Scientist: The target is a (2Fe-2S) ferredoxin domain-containing protein from a Bacillota bacterium.

Target sequence: MMMTVAQLNSIRDRVRKELLIREPHNRLVVGVGTVGIAAGAREIMAAAMEVVNTLGLDMVVVGEDLSVPAEQMPVVRFIGADGEEITFTSVTASKIREIVKDLADKVGTAENA

Starting minibinder: SKAEMKAEIQREIIQALKIMISLLKKMIAAQAELDKQKPGSPEAKRLEALLRRLSRRHESYASFTQVLVEEYAQ

Structure prediction before any mutation:
Amino acid sequence: MMMTVAQLNSIRDRVRKELLIREPHNRLVVGVGTVGIAAGAREIMAAAMEVVNTLGLDMVVVGEDLSVPAEQMPVVRFIGADGEEITFTSVTASKIREIVKDLADKVGTAENA
Amino acid sequence: SKAEMKAEIQREIIQALKIMISLLKKMIAAQAELDKQKPGSPEAKRLEALLRRLSRRHESYASFTQVLVEEYAQ
């Protein structure tokens, strides 16, 4: 089935708007920017996404520029659907996998929405 | 080397884009099927859950791709 880019974007935006704007969702924010990327933000995001996908968690992994001291990088911040915030500093790829697994109880699966 | 690192990041970008296209195709198909269902039916609920999961994954890959592009540009 061949669709235009505009049609694909319209459907993506509709689904995103219905799911993201109309209901709260869990976010795992990985600190990026020059310092964050140099500290390994890419690898942290990939590892987190792997666990989220494997466990089917209702959580989005995103990169954002977080204003934290460089010695704390890589920094990861969980922002729960209920507004809860938990910040993790000096995160490794191994540690992020444990963090995501520990968050699974709070987050639940996308099936429960 | 820098050239090897950029080539690796480029391959990651291409892979992430392929995954995003696959997710979009699945979302399009699932939405078309959902449009046929009675609201609140078991099949409608299943398709809504599927669409939510696909949208979360697509958004994560979109953000990841942006990070890869930024790293590639350095």

Every structure and binding outcome here is computationally predicted rather than measured.

What do D35K in the binder's first helix and S60H in its second do?

Colleague: Predicted affinity decreases sharply, so the starting design remains the baseline. Lys35 gains a salt bridge to target Glu18. His60 keeps serine's backbone hydrogen bond to target Val61 and also reaches Val52, Asn53 and Val60, but binder Arg56 and Arg57 lose contacts there. The larger ring may crowd its neighbours.

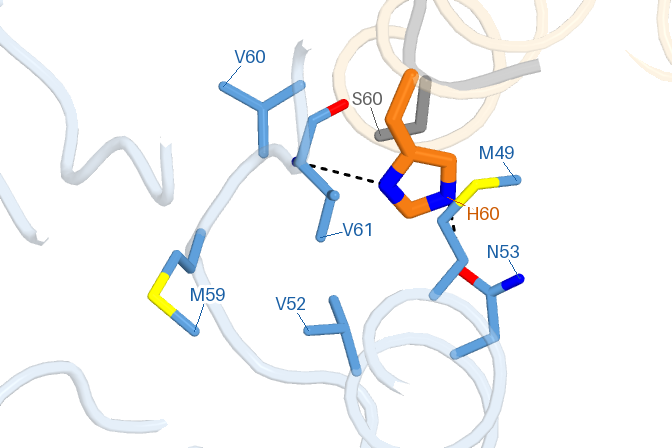
S60H beside target Met49, Asn53 and Val61, with the old side chain gray, the new one orange and target residues blue. Each close-up shows one of several predicted models, with close polar atoms joined by dashes; the text follows the consensus of the predictions, so the two can differ.

Scientist: What about E59I and L68I, both in the second helix?

Colleague: Predicted affinity is about the same, and neither is kept. Ile59 extends its packing from target Val60 to Val15 and Leu19, while Ile68 still lies against target Arg42. The binder shifts, gaining some contacts and losing others, which may cancel out.

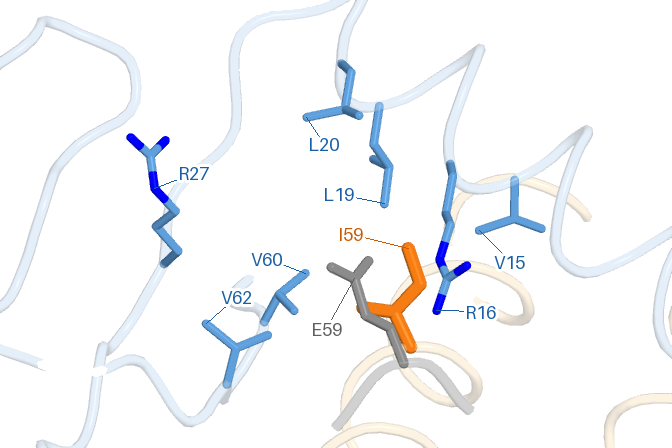
E59I among target Val15, Leu19 and Val60.

Scientist: And M5R in the first helix with L68E?

Colleague: The pair outperforms in silico and becomes the baseline. Arg5 has no lasting target contact. Glu68 packs against target Arg42, plausibly complementing its charge, though no salt bridge appears. Elsewhere, binder Ile9 meets Arg42 and binder Glu59 meets target Val62. Neither mutation can be credited separately.

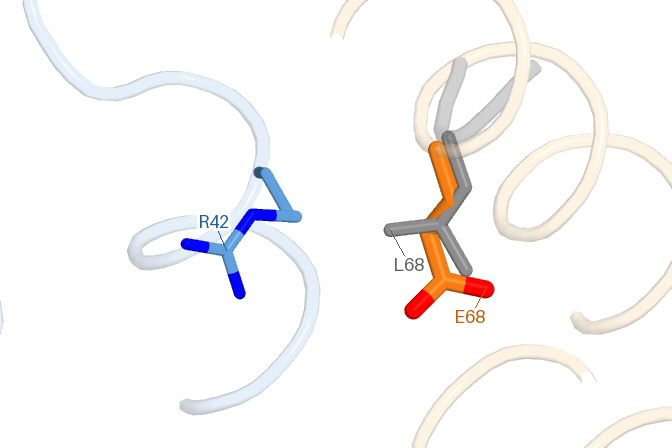
L68E next to target Arg42.

Scientist: How do R52G and E68D fare in the second helix?

Colleague: They are expected to hurt badly and are dropped. Binder position 52 loses its salt bridge to target Glu23 and only grazes Leu19. Asp68 gains a salt bridge to target Arg42, but binder Ile9 loses its packing there. Glycine's flexibility may also destabilize the helix.

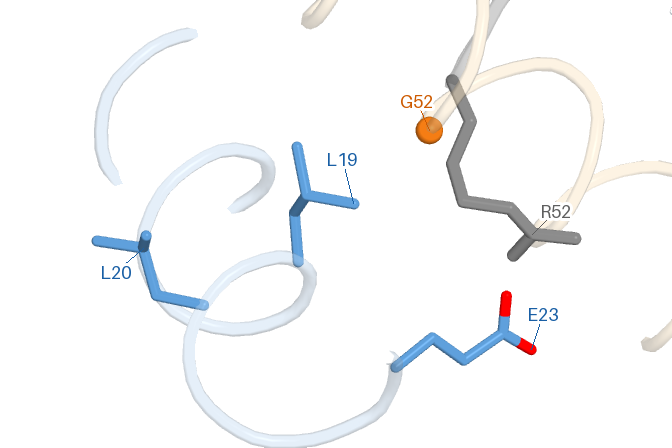
R52G with target Leu19, Leu20 and Glu23.

Scientist: What happens with R53Y and E71D, on that same helix?

Colleague: Predicted affinity increases, and both join the baseline. Tyr53 trades arginine's hydrogen bonds to the target backbone for packing against Ala110, Asn112 and Ala113 in the target's tail, and binder Leu50 now reaches Asn112. A broad ring may give this tail a surface to rest on. Asp71 retains glutamate's contacts, including the salt bridge to target Arg42, and could also contribute.

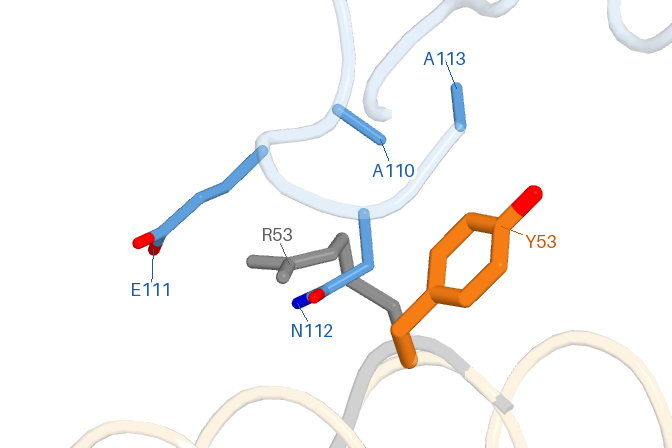
R53Y beside target Ala110, Glu111, Asn112 and Ala113.

Scientist: Suppose E68L restores the leucine, with Y72H a turn further along?

Colleague: That makes little difference in silico, so the baseline stands. Leu68 rests against target Arg42 as glutamate does, and neither residue at binder position 72 steadily touches the target. This cautions against crediting the earlier gain to Glu68's charge alone.

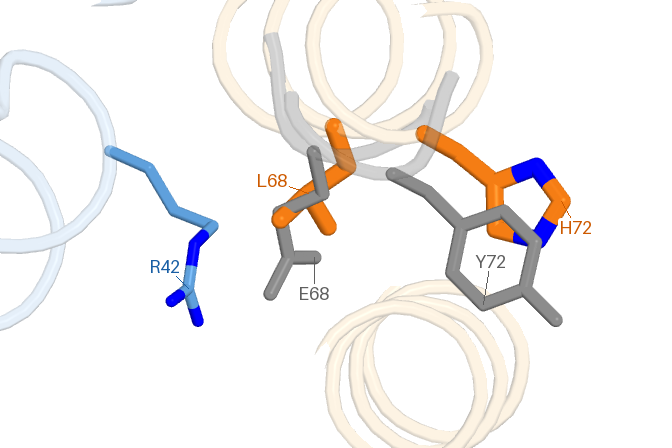
E68L and Y72H with target Arg42.

Scientist: What about Y53L and R57H, a turn apart in the second helix?

Colleague: This trial underperforms in silico and is set aside. Leu53 reaches only Ala110 of the target's tail, and binder Leu50 loses Asn112. His57 gains a hydrogen bond to the backbone of target Leu57, but that apparently cannot offset the reduced tail packing.

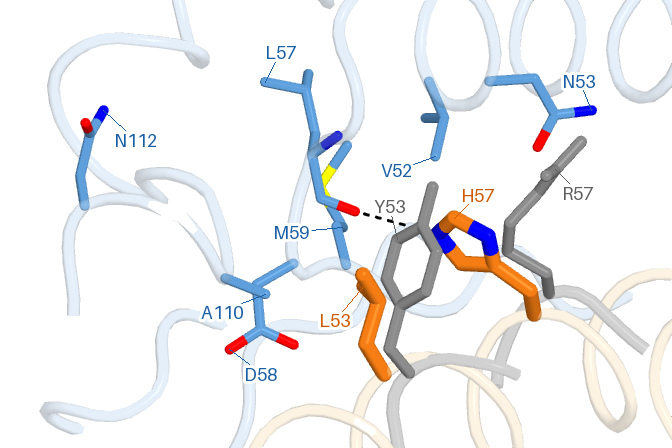
Y53L and R57H near target Asn53, Leu57, Ala110 and Asn112.

Scientist: And two valines in that helix, R52V and E59V?

Colleague: Predicted affinity holds roughly level, and the baseline is unchanged. The salt bridges to target Glu23 and Arg27 both disappear, while Val52 stays against target Leu20 and Val59 finds Ile21. Those bridges seem dispensable when hydrophobic packing is available.

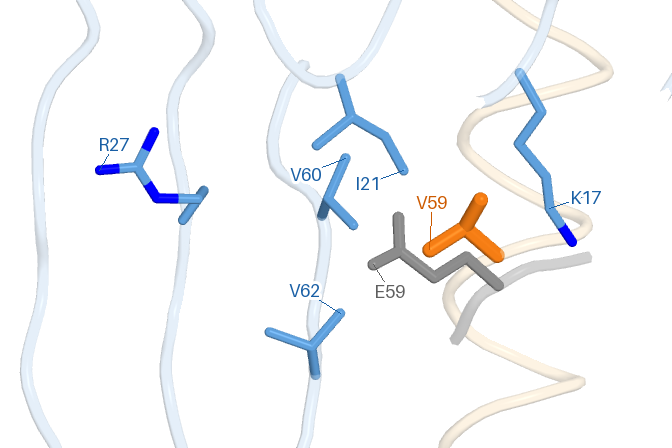
E59V among target Ile21, Arg27 and Val62.

Scientist: What comes of E59K with E68Y?

Colleague: Predicted affinity decreases steeply, so both are discarded. Lys59 packs against target Val60 and Val62, but puts a positive charge where glutamate pairs with target Arg27. Since valine is tolerated here, repulsion is a likelier cause than the missing bridge. Tyr68 still touches target Arg42, though its bulk could matter too. Binder contacts with target Asn112 and Ile37 also thin out.

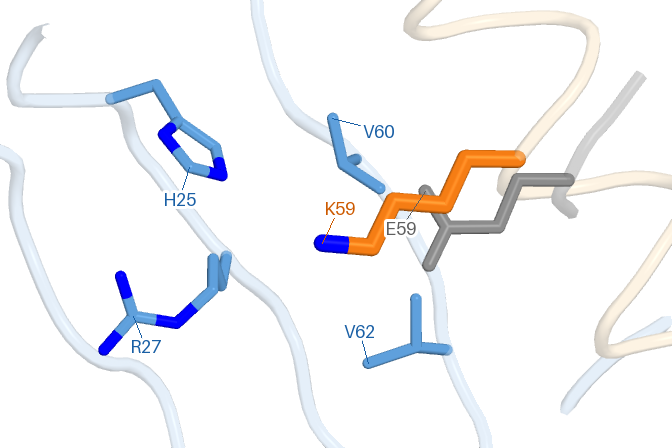
E59K beside target Arg27, Val60 and Val62.

Scientist: How about Y53S and S63A, both on the second helix?

Colleague: They are expected to hurt and are not kept. Ser53 has no steady hold on the target's tail. Ala63 lacks serine's hydroxyl, and loses both the backbone hydrogen bond to target Gly63 and the packing against Val62. Either mutation could explain the decline.

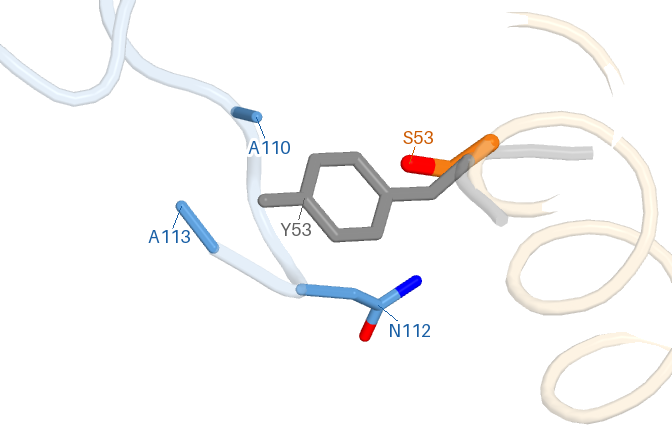
Y53S with target Ala110, Asn112 and Ala113.

Scientist: What does R56N, midway along that helix, do with E68L?

Colleague: The combination underperforms in silico, leaving the baseline in place. Arg56 reaches target His25 and the backbone of Glu23. The shorter Asn56 loses both, keeps target Val60 and hydrogen-bonds to Asp58, while packing against the tail diminishes. Because E68L is tolerated alongside Y72H, suspicion falls mainly on R56N.

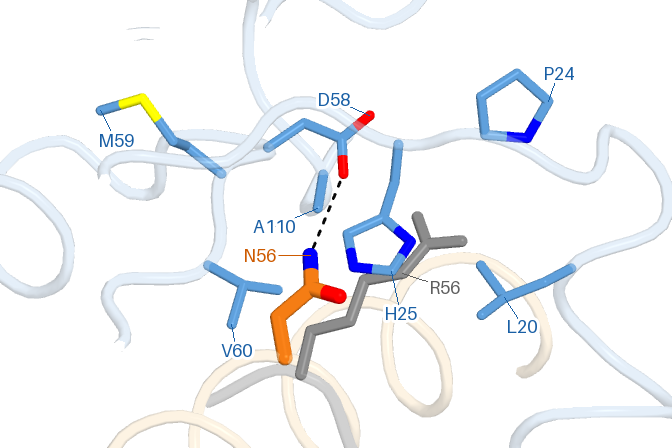
R56N among target His25, Asp58 and Val60.

Scientist: And I9V with E12R, in the first helix?

Colleague: These are expected to hurt greatly, and neither carries forward. Both positions face target Arg42. The smaller Val9 no longer packs against it, and Arg12 replaces a salt bridge with a nearby positive charge. Lost packing and repulsion probably add together.

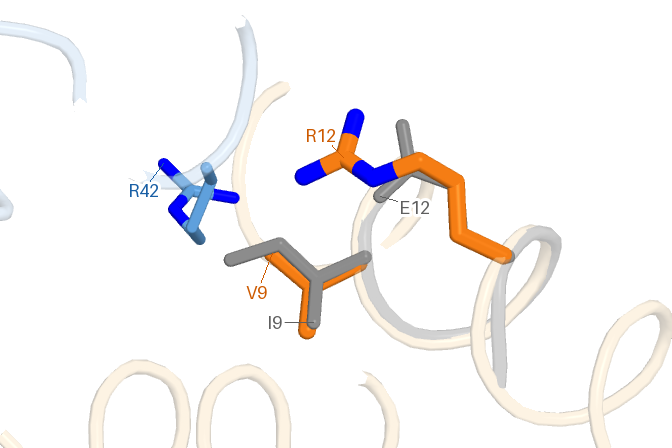
E12R and I9V around target Arg42, with the old binder overlaid on the new pose.

Scientist: Back on the second helix, what about Y53Q and D71I?

Colleague: Predicted affinity decreases, so the baseline stays. Gln53 retains only target Ala110. Ile71 still packs against target Ile37 and Arg42 but cannot form aspartate's salt bridge, and the binder shifts position. Losses at both the tail and Arg42 may contribute.

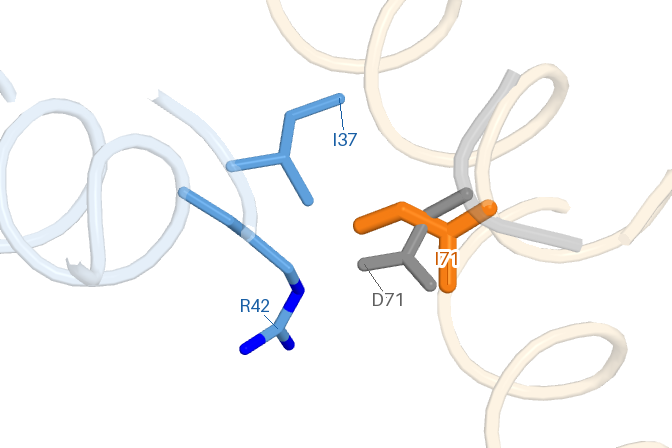
D71I beside target Ile37 and Arg42, with the old binder overlaid on the new pose.

Scientist: What follows from S55L and S63P in that helix?

Colleague: The design underperforms severely in silico and is dropped. Ser55 has no steady target contact in the baseline, whereas Ser63 engages target Val62 and Gly63. The mutant cannot be placed reliably, so its contacts offer no explanation. Proline lacks the backbone hydrogen that a helix relies on, and may distort the binding surface.

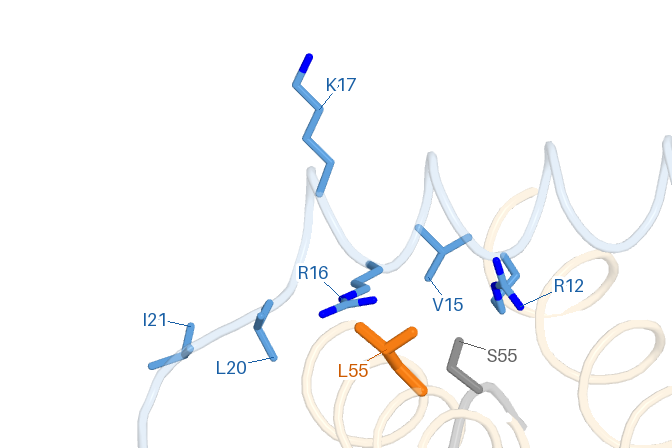
S55L with target Arg16, Leu20 and Ile21.

Scientist: How do E48Q and F64Y, also in the second helix, compare?

Colleague: They perform about like the baseline in silico and are not adopted. Gln48 loses contact with target Leu20. Tyr64 covers the same target residues as phenylalanine, namely Arg42, Met45, Ala46 and Met49, so this largely hydrophobic patch seems to accommodate a hydroxyl.

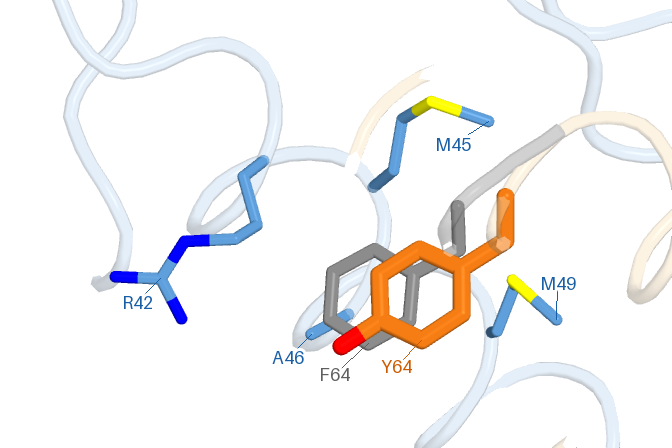
F64Y against target Arg42, Met45, Ala46 and Met49.

Scientist: What about R56Q with Q74V, at the binder's nonhelical end?

Colleague: That pair is expected to hurt and is left out. Like asparagine, Gln56 bonds to target Asp58 while losing Glu23 and His25, and tail packing again recedes. The repeated pattern suggests arginine's reach matters. However, Val74 also gives up target Ile37 and a backbone hydrogen bond to Thr34.

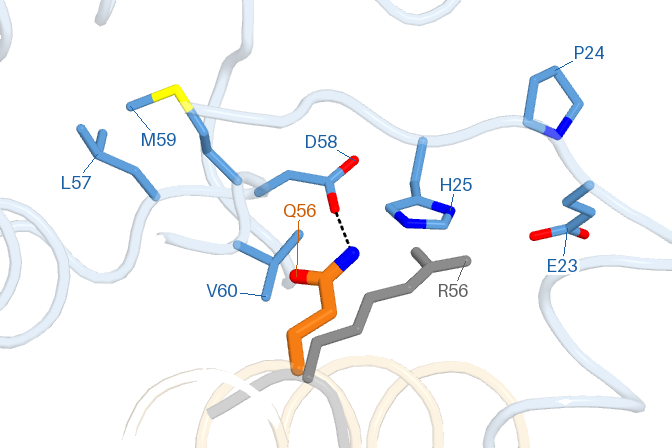
R56Q among target Glu23, His25, Asp58 and Val60.

Scientist: And Y53E together with D71E?

Colleague: Predicted affinity decreases by a wide margin, so neither is retained. Glu71 makes the same contacts as aspartate. Glu53 merely brushes target Leu57 and Ala110, and binder Ile9, Leu50 and Arg56 each lose packing. An acid probably substitutes poorly for the ring, particularly beside a tail that carries target Glu111.

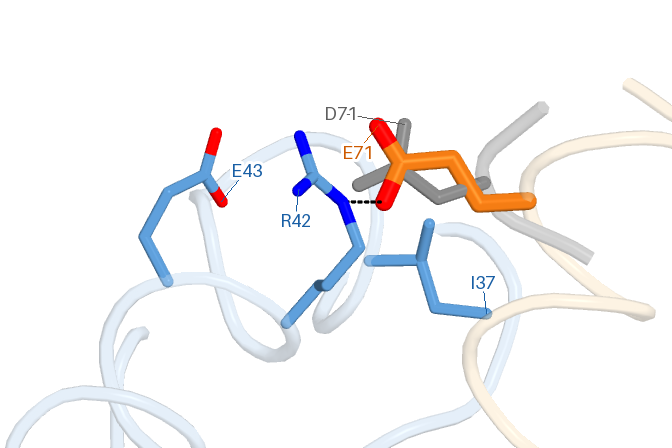
D71E near target Ile37, Arg42 and Glu43.

Scientist: What do E59Q and F64L do?

Colleague: Predicted affinity hardly moves, and the baseline stands. Gln59 loses the salt bridge to target Arg27 but packs against Val60 and Val62. Leu64 keeps target Met45 and Met49 while releasing Arg42 and Ala46, suggesting that covering the methionines matters more than having a ring.

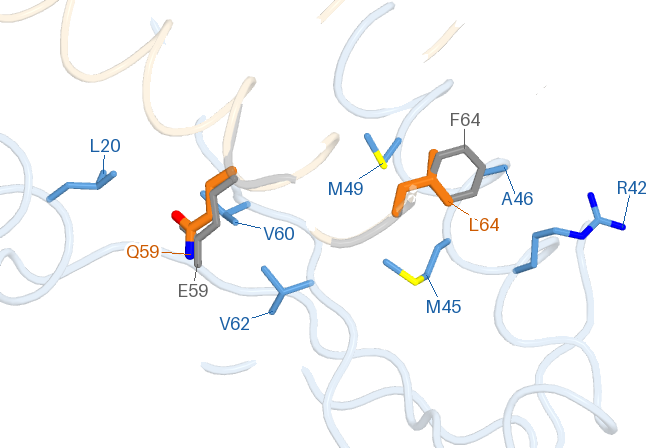
F64L and E59Q with target Met45, Met49, Val60 and Val62.

Scientist: Which design comes out best overall?

Colleague: The one carrying M5R, R53Y, L68E and E71D. It far outperforms the starting design in silico, and its interface is predicted with confidence.

Final sequence: SKAERKAEIQREIIQALKIMISLLKKMIAAQAELDKQKPGSPEAKRLEALLRYLSRRHESYASFTQVEVEDYAQ

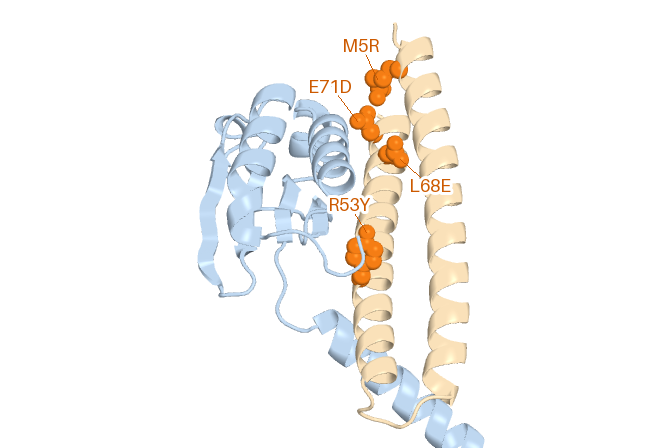
The whole final complex, with the target pale blue, the binder pale orange and side chains that differ from the start as orange spheres.

Scientist: So what does this target want from a binder?

Colleague: The predictions favor an interface carried mainly by the second helix, though paired mutations make each position's role an inference. Around target Arg42, they favor acids at binder positions 12 and 71, with packing from Ile9. Position 68 accepts glutamate or leucine. Target Met45 and Met49 suit a sizeable hydrophobic side chain at binder position 64, whether phenylalanine, tyrosine or leucine.

Along the target strand from Val60 to Gly63, the preference is for small hydrogen-bonding residues, binder Ser60 and Ser63. Binder Arg56 supplies the reach to the target's Glu23 and His25 loop, and the aromatic ring of binder Tyr53 supports the target's tail. Binder positions 52 and 59 can do without their salt bridges.

The predictions argue against positive charge at binder positions 12 and 59, bulk at 60, smaller nonaromatic residues at 53, shorter side chains at 56, and glycine or proline within the binding helix.